User: The target is mycothiol acetyltransferase from Microbacteriaceae.

Target sequence: MTASAAPQTLVIRIAMADDYDLAGQVTEEAYSSSYSELSPAYLRSLRDVATRVESGDVWVAEDAAGAIIGTVWVPRPGERLSELALEGELDFRQLAVAPSARGRGIGEALTRHVIALAVERGIERVVMNSGPEMVGAHALYAKLGFRRLPEREHRIEVEPGRFLDLLAFGLDL

Starting minibinder sequence: QFASEEDLKKLEKLFEQLMKMQDKLMAKAKSKDPKAKVTEEDVEAYKKLKKDFMEALDKVEKLQAEEEEEKKKQ

A model of the two together, with the target as the first chain:
Amino acid sequence: MTASAAPQTLVIRIAMADDYDLAGQVTEEAYSSSYSELSPAYLRSLRDVATRVESGDVWVAEDAAGAIIGTVWVPRPGERLSELALEGELDFRQLAVAPSARGRGIGEALTRHVIALAVERGIERVVMNSGPEMVGAHALYAKLGFRRLPEREHRIEVEPGRFLDLLAFGLDL
Amino acid sequence: QFASEEDLKKLEKLFEQLMKMQDKLMAKAKSKDPKAKVTEEDVEAYKKLKKDFMEALDKVEKLQAEEEEEKKKQ
């Protein structure tokens, strides 16, 4: 008779080709949970991990059973995923946690992993670009130390001469 | 009054929705597909979501600050 199960071990590693379909499915499922009408082109981009790995590293969170339950897209050293990241900053995108794995701290673990990479690289600030917030506002703001960056709100042009200001968040290291 | 579990859950839900909406809007604004334009409905929904999130965050921050002040008096 075995004793009760020990806490599950989480492995965060770079995705291999065999992981791409499952990581894409996790990303799509996490994003679509709040919205009923995502365009086919957007959904294809969410699932397309093979294209993302051409211009960055996709990291996956793997549980003890070998299931992929989370993912995040991180730039390679010296690169960036978006114009939001300035010199000395690191952005990340497509942070996603499988709906079945929510509430287990997977989003926080992936975010701490990104922070650790940034520290290793001598990055001055991690900036949060977009994606479903799988960490939670209280954990992100209070536990991890991210703050709103009012001076960095990202202005998008929705039609000629008309703009919408999007919130920006960052963590100084 | 201290922030309740309900207040924190509301903040969590709004933040998740806000981050997802921001990603959607950025993708639509950068898309060359004319069928993927940011609509007036998108703009109105985002403005309301942003406002609701900011109010929820402010409420939680105020209640947590009041809790800390109350603890200092004891």

Expert: All structures and binding changes here come from a computational model assessing predicted interfaces, not from measurement.

User: What do the binder mutations Ala36→Asp and Val38→Ile do?

Expert: Both sit in the loop between the binder's two helices, where Ala36 has no steady partner and Val38 rests on target Val158. The modelled interface improves, and both mutations are kept. Asp36 hydrogen-bonds to target Ser39, while Ile38 stays on target Val158. Either the new bond or the larger hydrophobic side chain could be responsible.

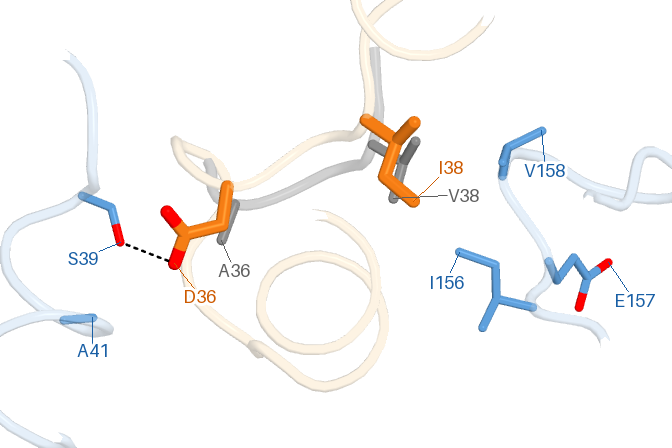
Ala36→Asp and Val38→Ile, with old side chains gray, new ones orange, and target residues including Ser39 and Val158 blue. The close-ups each come from a single predicted structure, whose polar contacts are dashed; a bond that most other predictions lack is treated as absent in the text.

User: What about Glu16→Ser with Lys24→Asp?

Expert: On helix 1, Glu16 lies against target Glu133, and Lys24 grazes target Leu38. The variant ranks level with the best design so far and is not kept. Ser16 hydrogen-bonds to target Tyr35 and Asp24 to target Ser39, but binder Asp36 loses its own bond to that serine, so the changes may cancel.

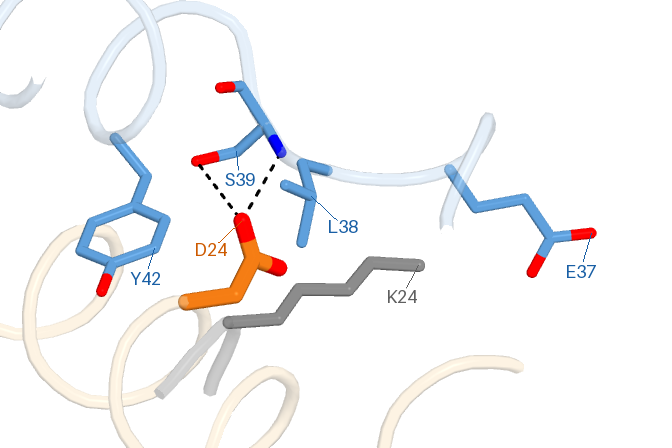
Lys24→Asp beside target Leu38, Ser39 and Tyr42.

User: And Lys50→Arg with Leu57→Met?

Expert: On helix 2, Lys50 forms a salt bridge with target Glu153, bonds to the target's Asp165 backbone and touches its Leu167. Leu57 meets target Tyr141. Predicted affinity is essentially unchanged, and neither mutation is kept. Both replacements retain those partners, probably because they preserve the original chemistry.

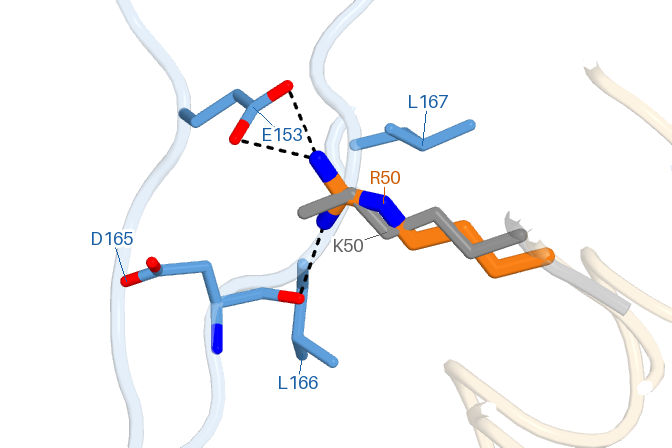
Lys50→Arg with target Glu153, Asp165 and Leu167.

User: How do Glu12→Trp and Lys20→Ser fare?

Expert: In helix 1, Glu12 touches target Ala137, while Lys20 hydrogen-bonds to target Ser34 and Tyr35, near the target's like-charged Arg102. This variant ranks lower. Trp12 reaches target Met134 and Gly136, and Ser20 touches target Tyr35 without either bond. Serine may offer too little in exchange, or tryptophan may fit poorly.

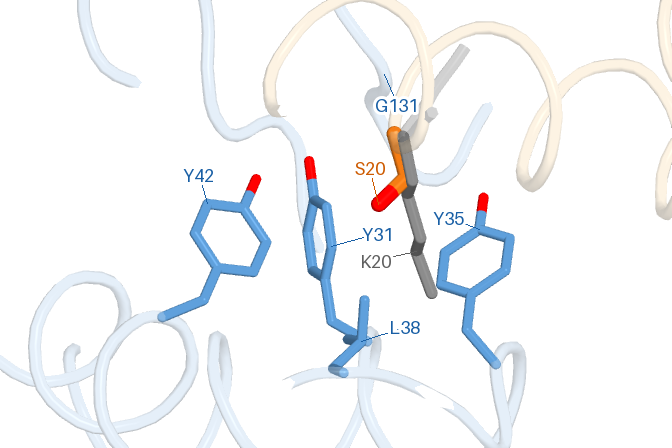
Lys20→Ser near target Tyr31 and Tyr35, with the old binder overlaid on the new pose.

User: What happens with Asp23→Asn and Tyr46→Lys?

Expert: Asp23, on helix 1, contacts the target's Tyr31 and Ser130 and bonds to its Gly131 backbone. Tyr46, on helix 2, covers the target's Leu164 and Leu166 and bonds to its Asp165 backbone. The predicted loss is large. No reliable pose emerges, so it is only an inference that the aspartate's charge matters or that lysine suits those leucines badly.

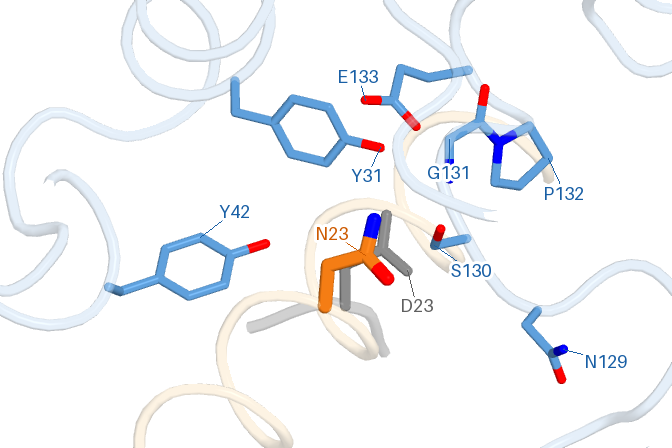
Asp23→Asn, overlaid on the earlier pose, near target Tyr31, Ser130 and Gly131.

User: What of Leu8→Gly and Val43→Trp?

Expert: Leu8, early in helix 1, touches target His138, and Val43, on helix 2, meets target Val158 and Leu164. The modelled interface deteriorates. Gly8 holds no steady contact, Trp43 adds target Arg162 and Phe163, and the binder shifts. Glycine may loosen the helix, or the bulky ring may displace it.

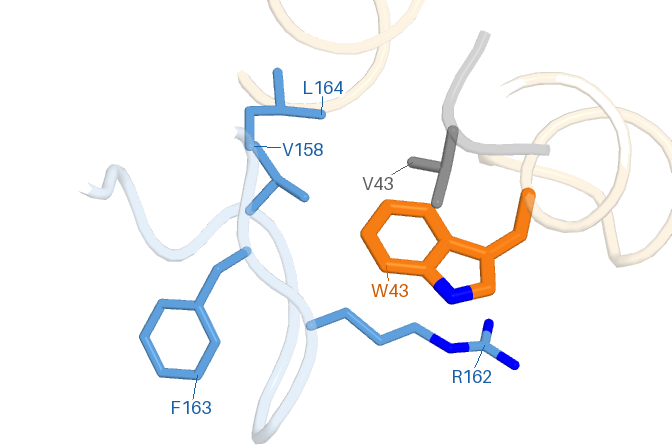
Val43→Trp among target Val158, Arg162, Phe163 and Leu164.

User: How about Lys20→Val with Ala29→Val?

Expert: Lys20 still bonds to target Ser34 and Tyr35 near target Arg102, and Ala29, late in helix 1, just reaches target Ile156. The predicted gain is large, making this the best design so far. Val20 nestles against target Tyr31 and Tyr35, and Val29 sits against target Ile156. Better hydrophobic fit and relief of charge repulsion are plausible reasons, though neither mutation can be credited alone.

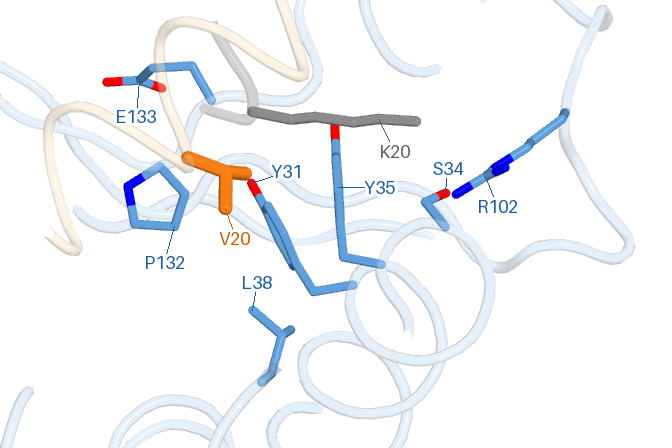
Lys20→Val with target Tyr31, Ser34, Tyr35 and Arg102.

User: From there, what do Phe15→Tyr and Tyr46→Phe do?

Expert: Phe15, on helix 1, lies among target Met128, Leu140 and Phe169, while Tyr46 bonds to the backbone of target Asp165. The pair is computed to be unfavorable. Tyr15 bonds to target Glu133 but leaves the methionine and leucine, and Phe46 keeps its packing without the backbone bond. A hydroxyl may be unwelcome at the first site, useful at the second, or both.

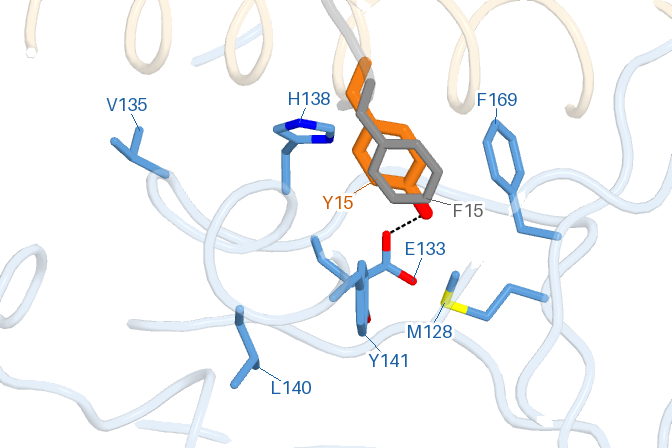
Phe15→Tyr among target Met128, Glu133, Leu140 and Phe169.

User: And Glu12→Met with Glu41→Lys?

Expert: Glu12 rests on target Gly136 and Ala137, while Glu41, on helix 2, has no steady partner. Predicted affinity is lower. Met12 retains only the alanine, and Lys41 gains nothing. The contacts explain little, though glutamate may suit the partial positive charge where this target helix begins.

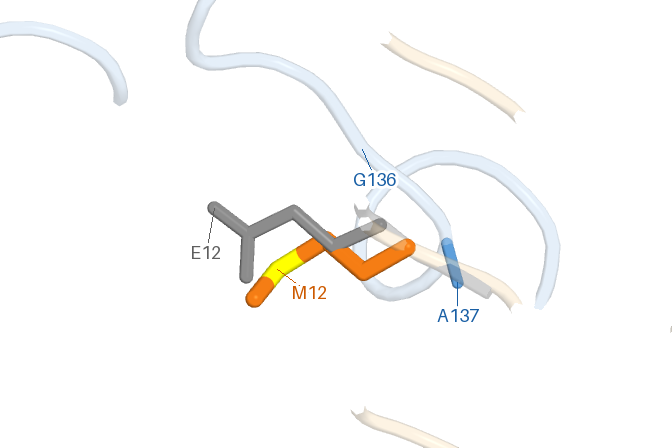
Glu12→Met beside target Gly136 and Ala137.

User: What comes of Leu25→Arg and Gln64→Glu?

Expert: Leu25, on helix 1, skims target Ile156, Leu164 and Leu166, and Gln64, on helix 2, skims target Tyr141 and Ala142. The variant ranks far lower and cannot be placed with confidence. A charge beside that hydrophobic patch is one possible cause.

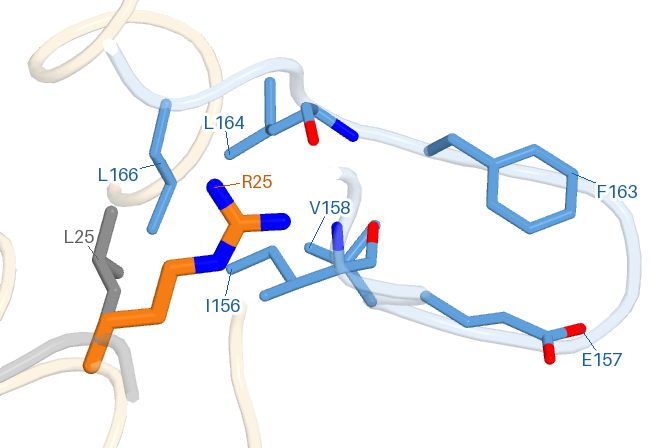
Leu25→Arg, overlaid on the earlier pose, near target Ile156, Leu164 and Leu166.

User: What about Val29→Ile with Phe53→Met?

Expert: Val29 contacts target Ile156, and Phe53, on helix 2, spans target Leu167 and Phe169. The modelled interface deteriorates sharply. Ile29, although larger, only brushes target Ile156 and Glu157, while Met53 loses target Leu167. Shape probably matters here as well as hydrophobicity.

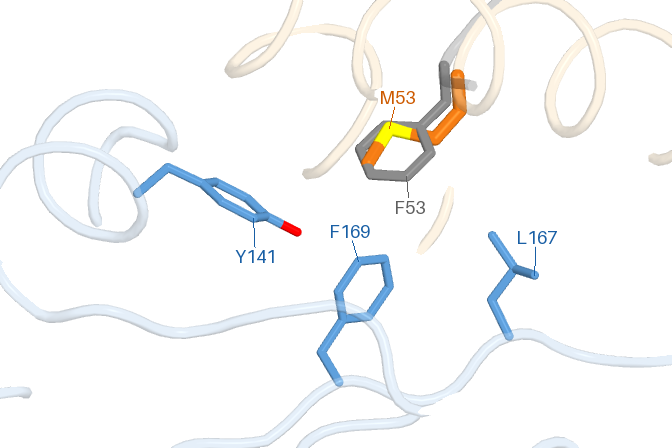
Phe53→Met with target Tyr141, Leu167 and Phe169.

User: How do Ile38→Asn and Lys47→Leu fare?

Expert: Ile38 sits on target Val158, and Lys47, on helix 2, touches target Leu164 near target Arg162. The result is a large predicted loss. Asn38 scarcely reaches the valine, while Leu47 keeps the leucine contact. Losing the loop's hydrophobic anchor may outweigh any relief of charge repulsion.

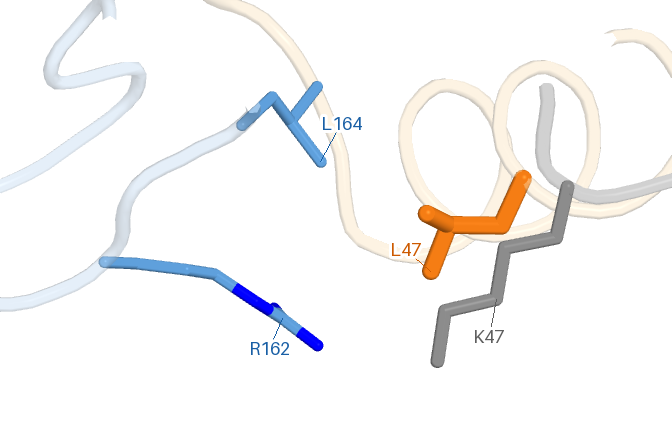
Lys47→Leu beside target Arg162 and Leu164.

User: And Glu16→Ser with Val43→Ile?

Expert: Glu16 now touches target Met134 and makes a backbone hydrogen bond to target Tyr35, while Val43 meets target Leu164. This variant ranks lower. Ser16 keeps the bond but moves to target Glu133, and Ile43 adds target Val158. Since Ser16 appeared earlier in a neutral pair, extra bulk at position 43 is the likelier cause, although the background differs.

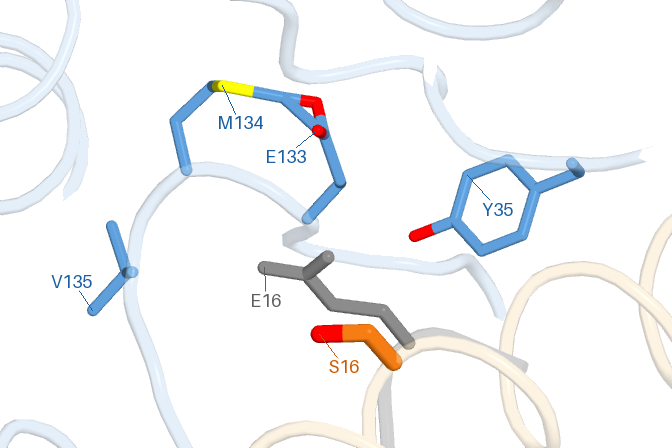
Glu16→Ser near target Tyr35, Glu133 and Met134.

User: What do Glu16→Asp and Lys24→Arg do?

Expert: Glu16 engages target Tyr35 and Met134, and Lys24 lightly touches target Glu37, Leu38 and Tyr42. The ranking hardly moves, so the best design so far stands. Asp16 keeps both partners, and Arg24 settles on target Tyr42. With both charges conserved, the interface probably changes little.

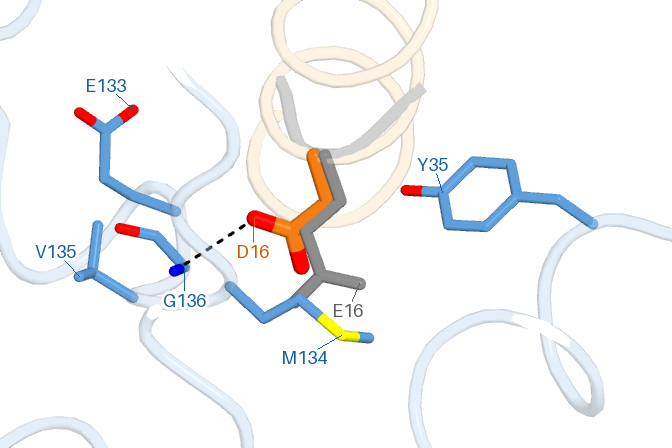
Glu16→Asp near target Tyr35 and Met134.

User: What happens with Phe15→Val and Met26→Trp?

Expert: Phe15 occupies the patch of target Met128, Leu140 and Phe169, and Met26, also on helix 1, contacts target Ser130 and Leu166. Predicted affinity is much lower. Val15 merely grazes target Ala137, while Trp26 spreads over target Leu84, His154, Ile156 and Leu166. That wider reach apparently cannot compensate for the vacated patch, and may itself be disruptive.

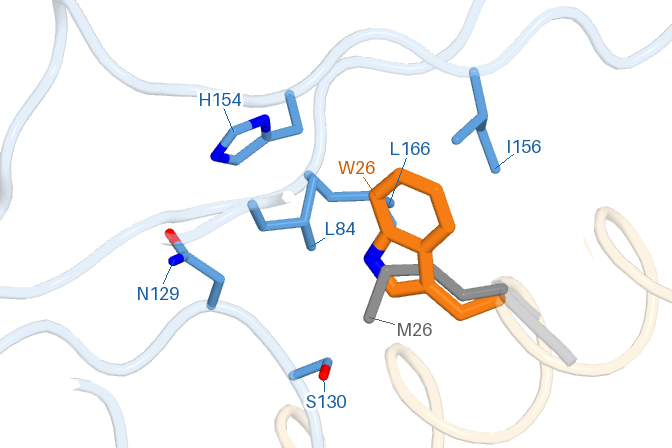
Met26→Trp among target Leu84, His154, Ile156 and Leu166.

User: How about Val20→Asn with Leu25→Phe?

Expert: Val20 lies against target Tyr31 and Tyr35, and Leu25 borders target Ile156, Leu164 and Leu166. The combination is computed to be strongly unfavorable. Asn20 trades target Tyr31 for Pro132, and Phe25 presses on target Ile156 and Leu164. A polar amide may suit the tyrosines poorly, or the new ring may crowd its neighbors.

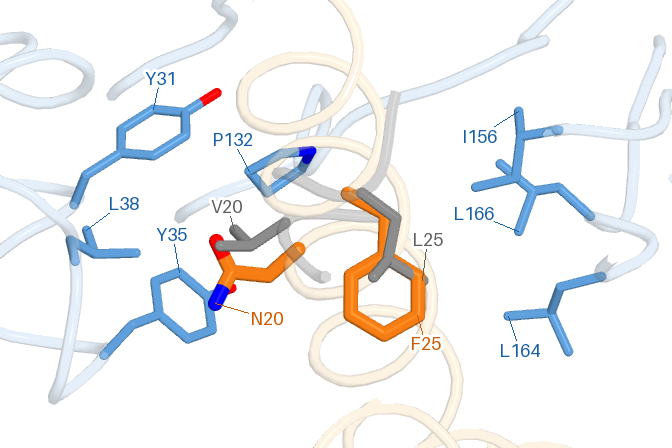
Val20→Asn and Leu25→Phe with target Tyr31, Tyr35, Ile156 and Leu164.

User: And Glu16→Tyr with Leu18→Phe?

Expert: Glu16 contacts target Tyr35 and Met134, and nearby Leu18 rests on target Leu167 and Phe169. The variant ranks far lower. Both rings keep those partners, but binder Leu11 loses target Tyr141 and binder Gln17 loses target Tyr35. The added bulk may stop helix 1 from seating as before.

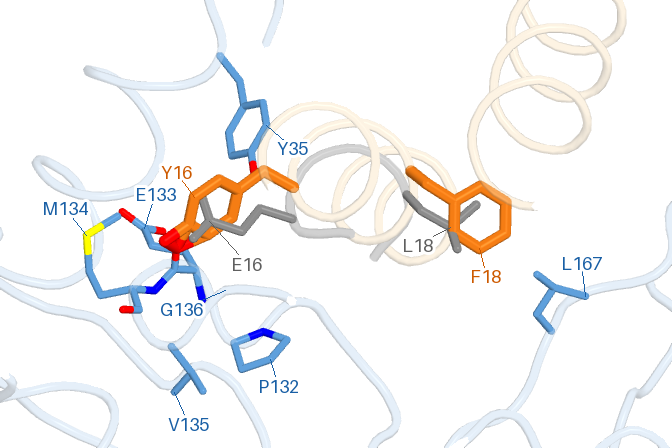
Glu16→Tyr and Leu18→Phe with target Tyr35, Met134 and Leu167.

User: What of Phe15→Lys and Gln22→Tyr?

Expert: Phe15 covers target Met128, Leu140 and Phe169, while Gln22, on helix 1, touches the target's Leu166 and bonds to its Leu167 backbone. A large predicted loss follows, with no dependable pose. Lysine would put charge in a hydrophobic site and tyrosine could forfeit the bond, but both explanations are inferences.

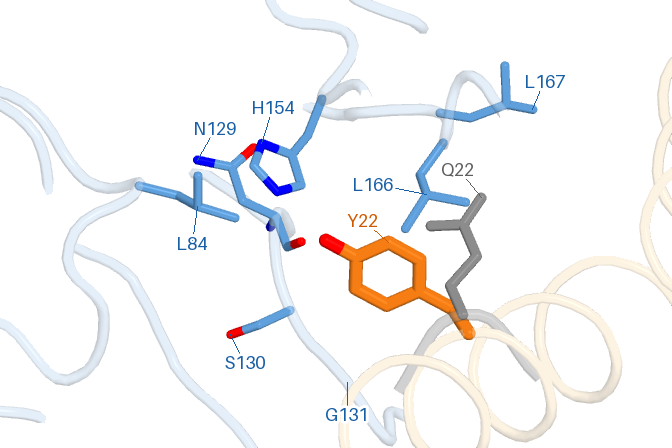
Gln22→Tyr, overlaid on the earlier pose, near target Leu166 and Leu167.

User: Which design is best overall?

Expert: The one carrying Lys20→Val, Ala29→Val, Ala36→Asp and Val38→Ile ranks far higher than the start, and its interface is predicted with confidence.

Final sequence: QFASEEDLKKLEKLFEQLMVMQDKLMAKVKSKDPKDKITEEDVEAYKKLKKDFMEALDKVEKLQAEEEEEKKKQ

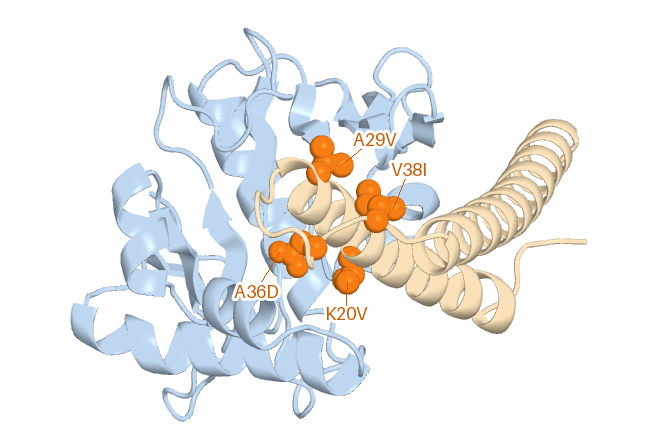
The final complex, with the target pale blue, the binder pale orange and the mutated side chains as orange spheres.

User: What does this target want from a binder?

Expert: Mutations came in pairs, so single-position preferences are inferred. The predictions favor a hydrophobic core of binder Phe15, Leu18, Met19 and Phe53 over target Met128, Leu140, Leu167 and Phe169. Around it, they favor compact nonpolar side chains: Val20 against target Tyr31 and Tyr35, and Val29, Ile38 and Val43 against target Ile156, Val158 and Leu164, respectively.

They also favor keeping specific polar groups. Binder Gln22, Tyr46 and Lys50 bond to the target backbone at Asp165 or Leu167, binder Asp23 pairs with target Arg93 and Tyr42, and binder Glu12 sits by target Ala137. Similar replacements appear tolerated at binder positions 16, 24, 50 and 57.

The predictions argue against shrinking Phe15 or making it polar, small polar residues at 20 or 38, positive charge at 25 or 46, and extra bulk at 18, 25 or 43. They reward a side chain that fits its site over one that simply touches more of the target.